Researcher: The target is a PIN domain-containing protein, and the binder is a 68-residue minibinder. What are the sequences, and how does the starting design sit?

Target sequence: MTAPLLDTNILFYAFTNDARAAKAQKLLSEPFILSVQALNEFANVAPRKLRMSWPEVRSAIEDVSGLAVAIQPIDRECNLQALNLVERFNFSFYDALMIAAALLAGSKHVFSEDMQHELIVDGRMTILNPFTGMSG

Starting binder sequence: EISKAEKILKQFWGLIEDVKKKTKDEKLLEKWVDLLEAMLKVLLRRAADDDDDYDIDDFFDDDDDDDD

Modelled complex:
């Protein structure tokens, strides 16, 4: 029922020929949620890293947003929950903000390469690295 | 080279077929094909420019502090 929230690097890998791209593309072909933070991070680096023009970035963001089950906004409540998370977990603040967005969206899973694989948050959400065994 | 472009197109055709097996929602499939088209444009441009030397691991780790 509840779709996973995907971290930003999954979106990026889907636009590359990296070994992780195939898995990233598959995750995007199934139900998913994104934080607006992921969209912002993509827009920040895609022009230089993927050599995308601003119209291309706009089009890609519109396309992925139309596929997502939900795009979770970043509001003051999300900010507050992230602040609570960094007091309880060894997250960077921006990772905590992504996790807060996932909790507010009701996701039971966050797929992220950079966070602790199999960490359980609040007894109801699990962080998973979908690339385990691939990064080598 | 033609073989890089052909490989990318073959991969994307496979992804389209996989999604067609999973869903009968034509509107959802159409949206996903639009996203694939966006990805394809980026990948084919890079293949045509012979830009295979990008290290994707540098994507997130090395350039967070790039000049504004």
């Amino acid at each position: 029922m509840t779709a996973p929230l995907l971290d930003t690097n999954i979106l990026f890998y889907a636009f590359t020929n990296d070994a992780r791209a195939a898995k990233a593309q598959k995750l995007l072909s199934e139900p998913f949620i994104l934080s607006v933070q992921a969209l912002n991070e993509f827009a920040n680096v895609a022009p230089r890293k993927l050599r995308m023009s601003w119209p291309e970035v706009r089009s890609a963001i519109e396309d992925v947003s139309g596929l997502a089950v939900a795009i979770q906004p970043i509001d003051r409540e999300c900010n507050l929950q992230a602040l609570n998370l960094v007091e309880r977990f060894n997250f960077s603040f921006y990772d905590a903000l992504m996790i807060a967005a996932a909790l507010l969206a009701g996701s039971k899973h966050v797929f992220s390469e950079d966070m602790q694989h199999e960490l359980i948050v609040d007894g109801r959400m699990t962080i998973l690295n979908p690339f385990t065994g691939m990064s080598g | 080279e033609i073989s890089k472009a052909e490989k990318i197109l073959k991969q994307f055709w496979g992804l389209i077929e996989d999604v067609k097996k999973k869903t009968k929602d034509e509107k959802l499939l159409e949206k996903w094909v639009d996203l694939l088209e966006a990805m394809l444009k980026v990948l084919l441009r890079r293949a045509a420019d012979d830009d295979d030397d990008y290290d994707i691991d540098d994507f997130f780790d090395d350039d967070d502090d790039d000049d504004d």

Modeller: Two binder helices lie against the target. On helix 1, binder Gln11 hydrogen-bonds to target Gln25, Leu15 packs against the same residue, and Lys22 forms a salt bridge with target Glu30. Helix 2 covers more ground. Its Leu28, Lys31, Trp32 and Leu35 line up along target Ser29, Asp63, Val64, Gly66 and Leu67, while Ala38 rests on target Ala60. Further along, Met39, Val42 and Leu43 surround target Phe15, and Arg45 pairs with target Glu56. Binder Asp51 pairs with target Arg51, and binder Ile56 touches target Tyr13. One awkward spot is binder Asp34, which sits near target Asp63, another negative charge.

Researcher: How far can these effects be trusted?

Modeller: The structures are computed, and every effect described here rests on an interface score from a structure prediction model, not on a measurement. Whether any of these designs really binds is unknown.

Researcher: Take Y54E first, near the end of helix 2. What does that mutation do?

Modeller: It is predicted to leave the complex about as stable as before, so the starting design remains the best design so far. Binder Tyr54 only grazes target Lys49, and Glu54 has no lasting contact with the target. Little was there to lose, which probably explains the flat result.

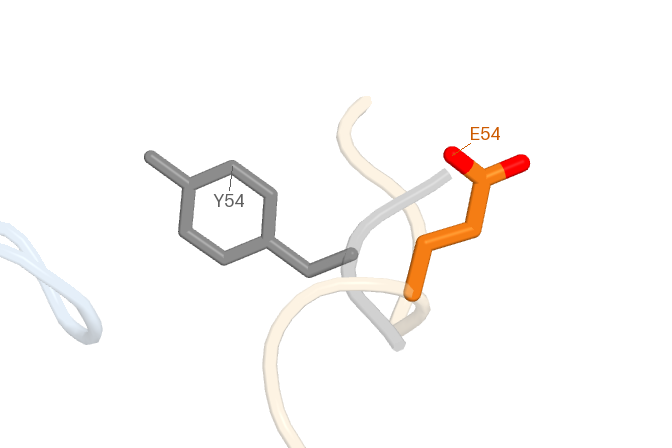
Y54E, with the old side chain in gray, the new one in orange and the old binder laid onto the new pose; target residues would be blue, but none is close enough to be drawn. Each close-up shows one of several predicted models, with close polar atoms joined by dashes; the text goes by what most predictions agree on, which may be fewer bonds.

Researcher: And D49E, which keeps the charge but lengthens the side chain?

Modeller: No real change in stability is predicted, and Asp49 stays. Both the aspartate and the longer glutamate make only slight contact with target Arg51. The charge is the same in each, so a similar result is unsurprising.

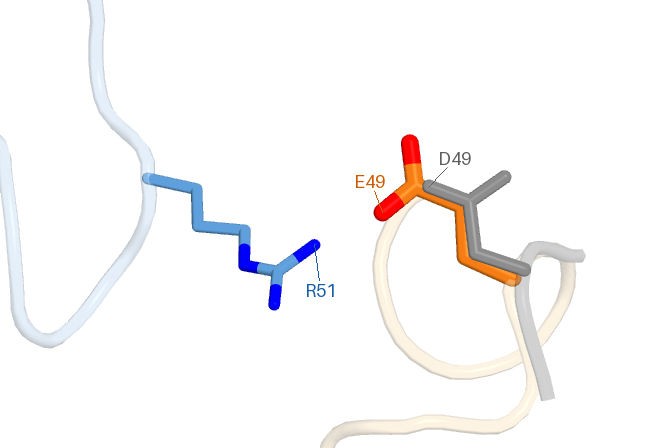
D49E, with target Arg51 drawn.

Researcher: What about F59W, a larger aromatic further along the same helix?

Modeller: This mutant is predicted neither to stabilize nor to destabilize the complex noticeably, so Phe59 is kept. Phe59 has no steady partner on the target, whereas Trp59 packs against target Thr16, Lys49 and Leu50. The contacts don't explain why that extra surface brings no predicted gain.

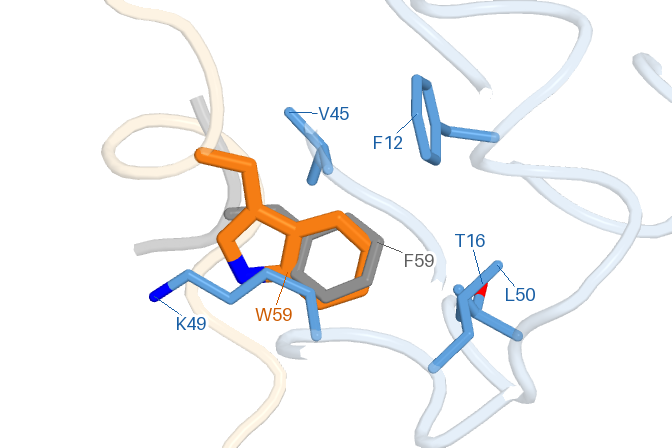
F59W, with target Phe12, Thr16, Val45, Lys49 and Leu50 drawn.

Researcher: The next mutant is D51N + I56V, both on helix 2. Does it matter?

Modeller: Hardly: predicted stability stays about level, and neither mutation is carried forward. Binder Asp51 loses its salt bridge with target Arg51 once it becomes the uncharged Asn51. Residue 56 shifts its packing from target Tyr13 to target Phe12. The salt bridge may be worth little here, although a second mutation made alongside it clouds that reading.

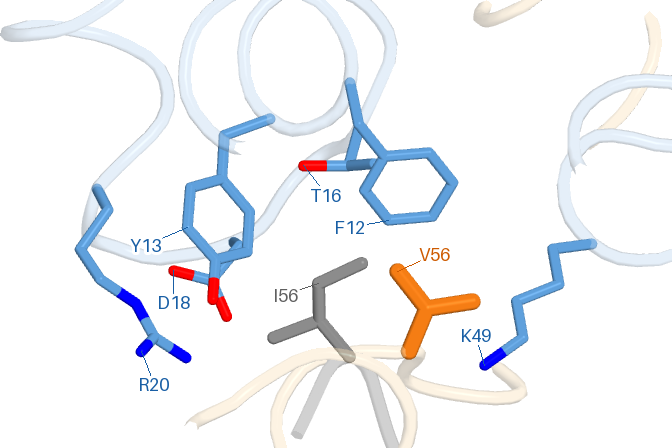
I56V, with target Phe12, Tyr13, Thr16, Asp18, Arg20 and Lys49 drawn.

Researcher: Now a triple mutant, Q11S + W32R + A38R, with the first mutation on helix 1 and the others on helix 2.

Modeller: It is predicted to stabilize the complex plainly, so all three mutations are carried forward. Ser11 gives up the hydrogen bond to target Gln25. Trp32 had packed on target Ser29 and Leu67; Arg32 keeps both, adds Glu30 and hydrogen-bonds to the backbone of Ser29. Ala38 had touched only target Ala60, while Arg38 also packs on Ser59 and forms a salt bridge with Asp63. Two positive charges near acidic target residues probably help, but the three mutations came together and can't be credited separately.

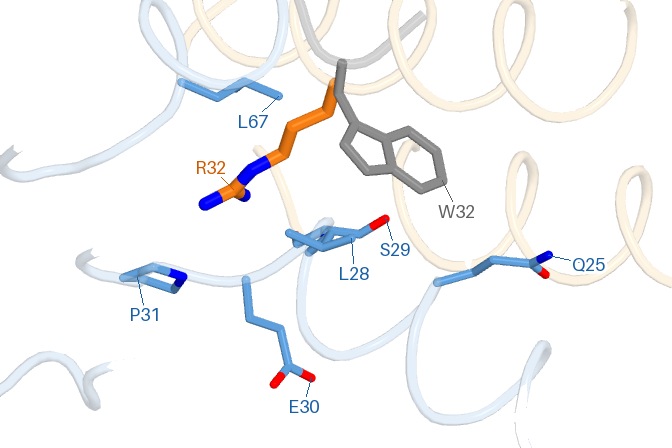
W32R, with target Gln25, Leu28, Ser29, Glu30, Pro31 and Leu67 drawn.

Researcher: From that new best, what happens with K31R + R32H + L43D?

Modeller: The complex is predicted to be strongly destabilized, and the triple mutant is dropped. Before the change, binder Lys31 packs on target Leu67, Arg32 holds Ser29, Glu30 and Leu67, and Leu43 packs on Phe15, Thr16 and Asn17. Afterwards the model doesn't settle on a reliable placement, so the new contacts can't be read. Nor can the blame be assigned to any one of the three.

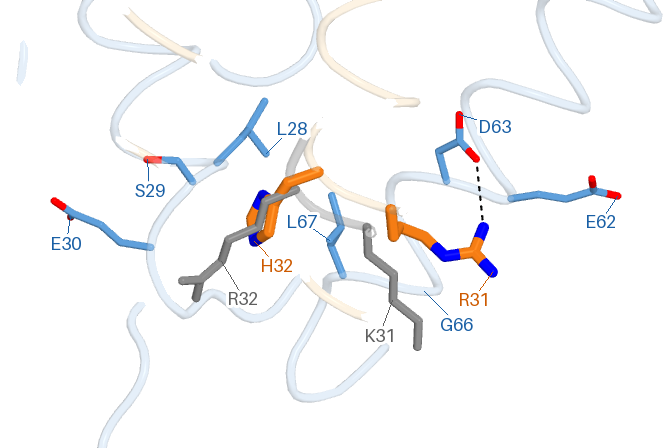
R32H and K31R, with target Leu28, Ser29, Glu30, Glu62, Asp63, Gly66 and Leu67 drawn.

Researcher: L36F puts a bigger, aromatic side chain in the middle of helix 2. Does the target accept it?

Modeller: Not well: L36F is predicted to destabilize the complex, so Leu36 stays. Leu36 only brushes target Gln25 and Ser29, and Phe36 packs on both. Yet binder Arg32 loses its packing on Ser29, and binder Met39 loses Gln25 and Leu28. The added bulk probably disturbs neighbours that were already well placed.

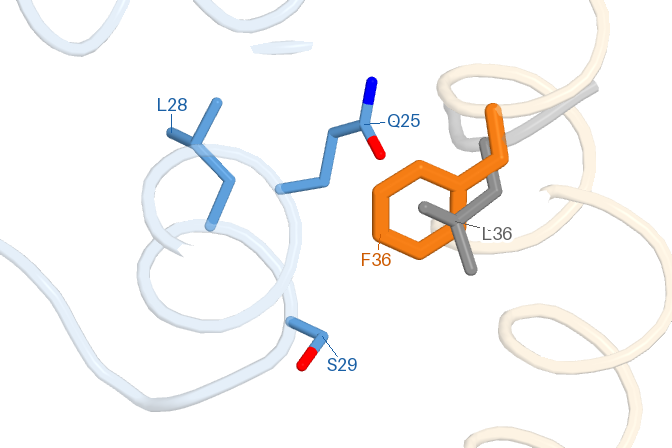
L36F, with target Gln25, Leu28 and Ser29 drawn.

Researcher: What about F12S + K22H on helix 1, together with R38Y on helix 2?

Modeller: A large destabilization is predicted, and none of the three is kept. In the best design so far, binder Phe12 packs on target Gln25, Lys22 sits near the like-charged Lys26, and Arg38 packs on Ser59 and Ala60 while pairing with Asp63. The mutant has no dependable modelled pose. Tyr38 can't replace arginine's positive charge, but that is only one of three changes and may not be the cause.

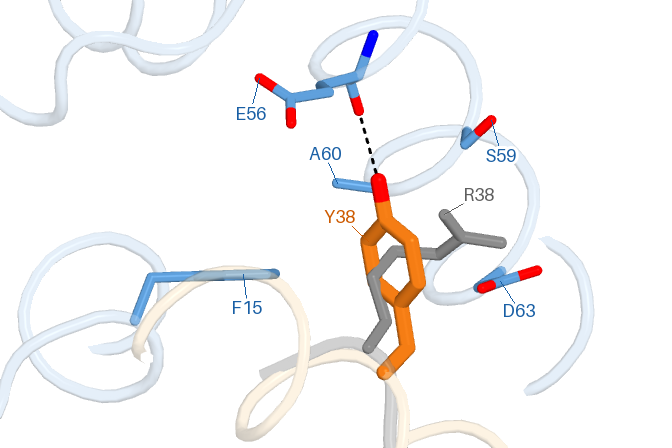
R38Y, with target Phe15, Glu56, Ser59, Ala60 and Asp63 drawn.

Researcher: L43K, on its own, swaps a greasy side chain for a charged one. How does it fare?

Modeller: It is predicted to stabilize the complex, and Lys43 joins the best design so far. Leu43 packs on target Phe15, Thr16 and Asn17. Lys43 packs on Asn17 alone, but its side chain hydrogen-bonds to the backbone of Thr16 and its own backbone hydrogen-bonds to Asn17. A large greasy side chain may simply be a poor match for the polar Thr16 and Asn17.

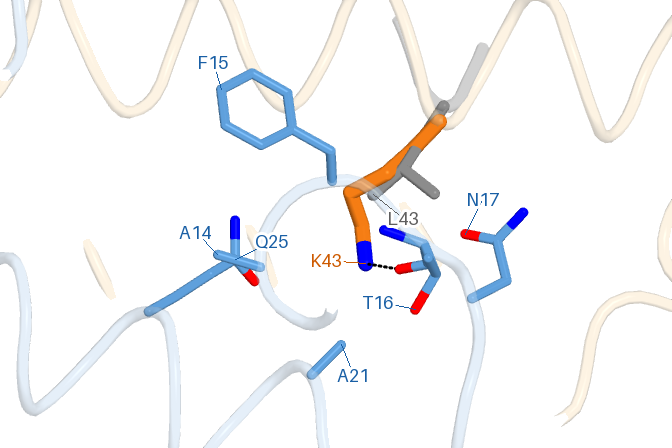
L43K, with target Ala14, Phe15, Thr16, Asn17, Ala21 and Gln25 drawn.

Researcher: Next, L28I + D51G, at opposite ends of helix 2.

Modeller: Predicted stability barely moves, so Leu28 and Asp51 remain. Leucine and isoleucine at position 28 both touch target Leu67 only lightly, as might be expected from two greasy side chains of the same size. Gly51 loses the salt bridge with target Arg51, but binder Asp49 now forms one with that same residue, which may make up for the loss.

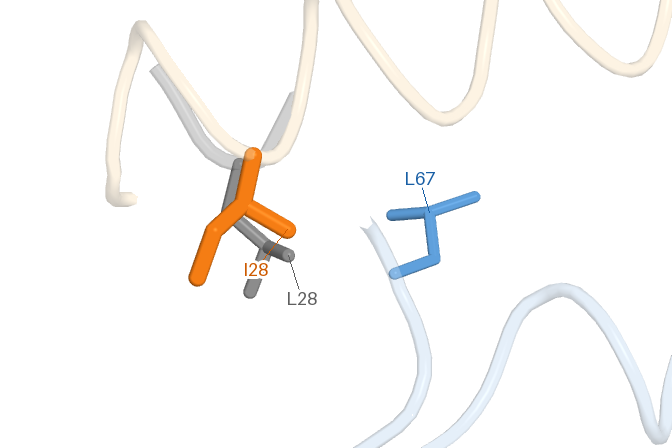
L28I, with target Leu67 drawn.

Researcher: And I8V on helix 1 with L35F on helix 2?

Modeller: The pair is predicted to be close to neutral, and neither mutation is adopted. Val8 reaches target Asn17 less well than Ile8 does. Phe35 keeps Leu35's packing on target Val64 and Leu67 and adds Phe15, Leu28 and Asp63. A small loss and a gain may cancel, but the mutant doesn't separate them.

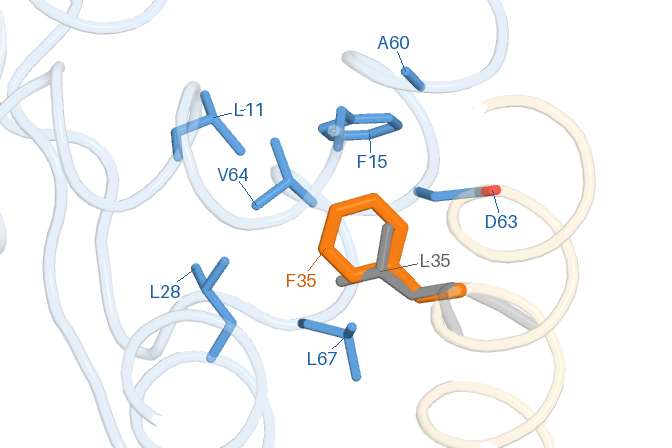
L35F, with target Leu11, Phe15, Leu28, Ala60, Asp63, Val64 and Leu67 drawn.

Researcher: K22M + I56V removes a charge from helix 1 and trims helix 2. What then?

Modeller: Again the complex is predicted to be about equally stable, so Lys22 and Ile56 stay. Lys22 makes slight contact with target Lys26, and Met22 makes similarly slight contact with Glu30. Val56 loses the packing on target Tyr13. Neither site seems to carry much weight here, though the two were changed together.

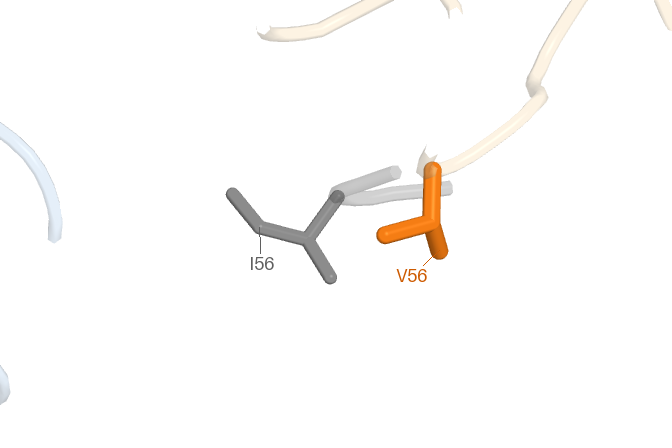
I56V, with the old binder laid onto the new pose; no target residue is close enough to be drawn.

Researcher: K43A cuts the side chain at position 43 back to almost nothing. Is the lysine needed?

Modeller: Apparently not: the predicted stability is about the same, and Lys43 is simply retained. Ala43 loses the hydrogen bonds to target Thr16 and Asn17 and grazes only Phe15 and Thr16. Since alanine does about as well as lysine, the earlier benefit may come more from removing the bulky leucine than from lysine's new bonds.

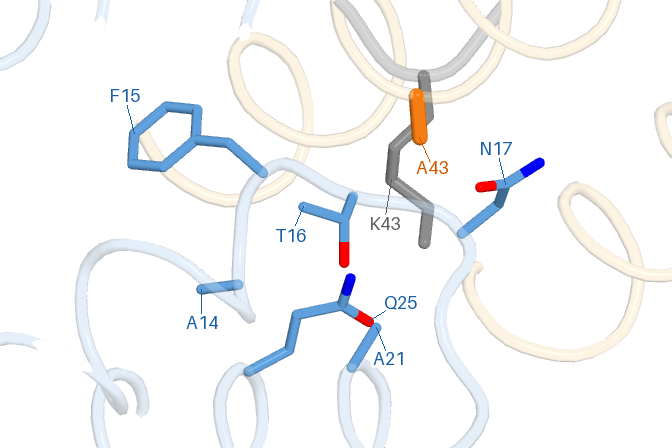
K43A, with target Ala14, Phe15, Thr16, Asn17, Ala21 and Gln25 drawn.

Researcher: What does I8Q do, placing a polar side chain on helix 1?

Modeller: I8Q is predicted to destabilize the complex severely, so Ile8 is kept. Ile8 packs on target Asn17, and Gln8 only skims it. Val8 had a similarly weak contact without such a penalty, so lost contact alone doesn't explain the drop. The polarity of glutamine is the likelier problem.

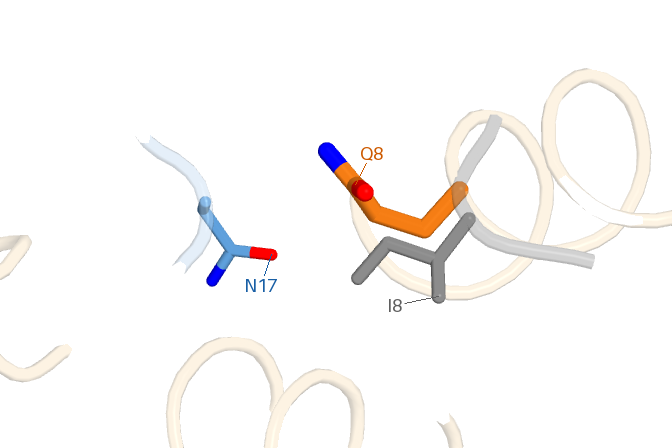
I8Q, with target Asn17 drawn.

Researcher: R32A tests the arginine at position 32 by itself. How much does it matter?

Modeller: A great deal, by prediction: without it the complex is strongly destabilized, and Arg32 stays. Arg32 packs on target Ser29, Glu30 and Leu67 and hydrogen-bonds to the backbone of Ser29. With Ala32 the model finds no trustworthy pose to compare. Alanine is too small and uncharged to replace those interactions, which probably accounts for much of the loss.

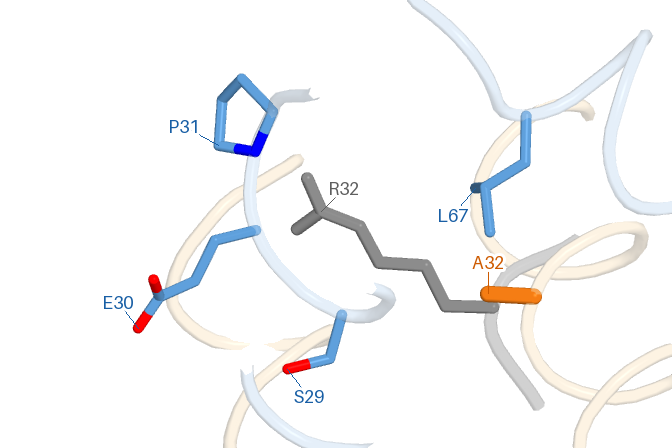
R32A, with target Ser29, Glu30, Pro31 and Leu67 drawn.

Researcher: And D18E on helix 1 with R46Q on helix 2?

Modeller: Together they are predicted to stabilize the complex, and both are carried forward. Asp18 has no steady target contact, while Glu18 lightly touches target Lys26, an opposite charge. Arg46 hydrogen-bonds to the backbone of target Lys49 and packs on Leu50, but lies near the like-charged Arg51. Gln46 has only light contacts, from Phe15 to Leu50. Easing that repulsion may outweigh the lost bond, though the two mutations aren't separated.

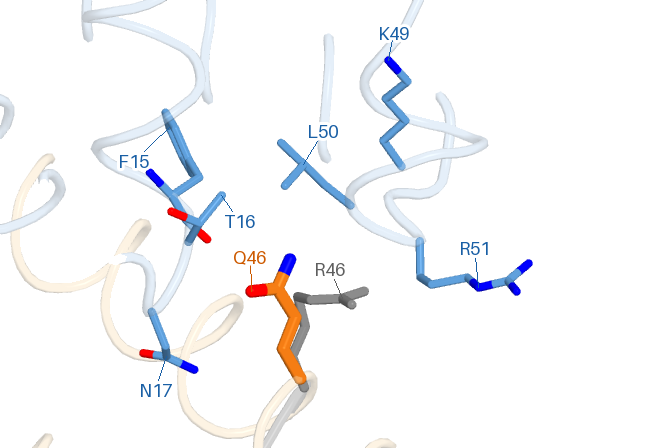
R46Q, with target Phe15, Thr16, Asn17, Lys49, Leu50 and Arg51 drawn.

Researcher: So which design is best overall, and how does it compare with the start?

Modeller: The D18E + R46Q mutant is the overall best. It also carries Q11S, W32R, A38R and L43K, and is predicted to be far more stable in complex than the starting design, with a confidently modelled interface.

Final binder sequence: EISKAEKILKSFWGLIEEVKKKTKDEKLLEKRVDLLERMLKVKLRQAADDDDDYDIDDFFDDDDDDDD

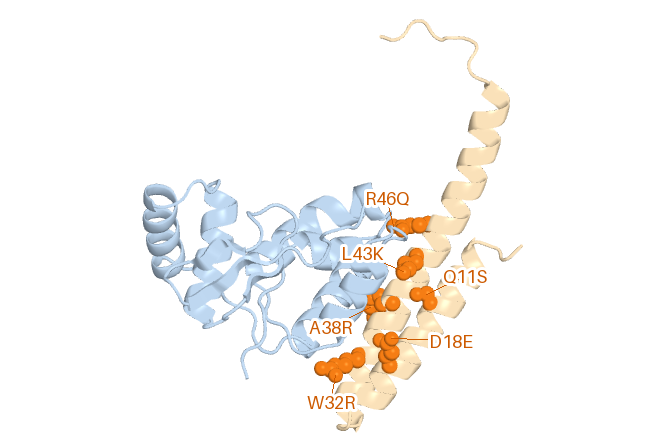
The whole final complex, with the target in pale blue, the binder in pale orange and the side chains that differ from the start as orange spheres.

Researcher: What does this target want from a binder?

Modeller: The predictions favor a positive, long side chain at binder position 32, beside target Ser29, Glu30 and Leu67. This is the clearest lesson, because losing Arg32 alone is so costly. Arginine at 38 also looks suitable, packing on Ser59 and Ala60 and pairing with Asp63, but it was only ever changed alongside other residues.

Position 8, against target Asn17, favors a greasy side chain; glutamine is one to avoid. Position 36 favors leucine over the bulkier phenylalanine. At 43, lysine or alanine is preferred to leucine. At 46, uncharged glutamine may suit the surroundings of target Arg51 better than arginine, with the credit shared with D18E.

Greasy residues also line the rest of the modelled interface: Leu35 on target Val64 and Leu67, and Met39 and Val42 around Phe15. Arg45 pairs with Glu56. Positions 39, 42 and 45 were never varied, so their importance is inferred from contacts alone.

The far end of helix 2 appears more forgiving. Changes at 49, 51, 54, 56 and 59 have little predicted effect, even when a salt bridge disappears or new packing forms. A contact gained, then, is no guarantee of a better complex.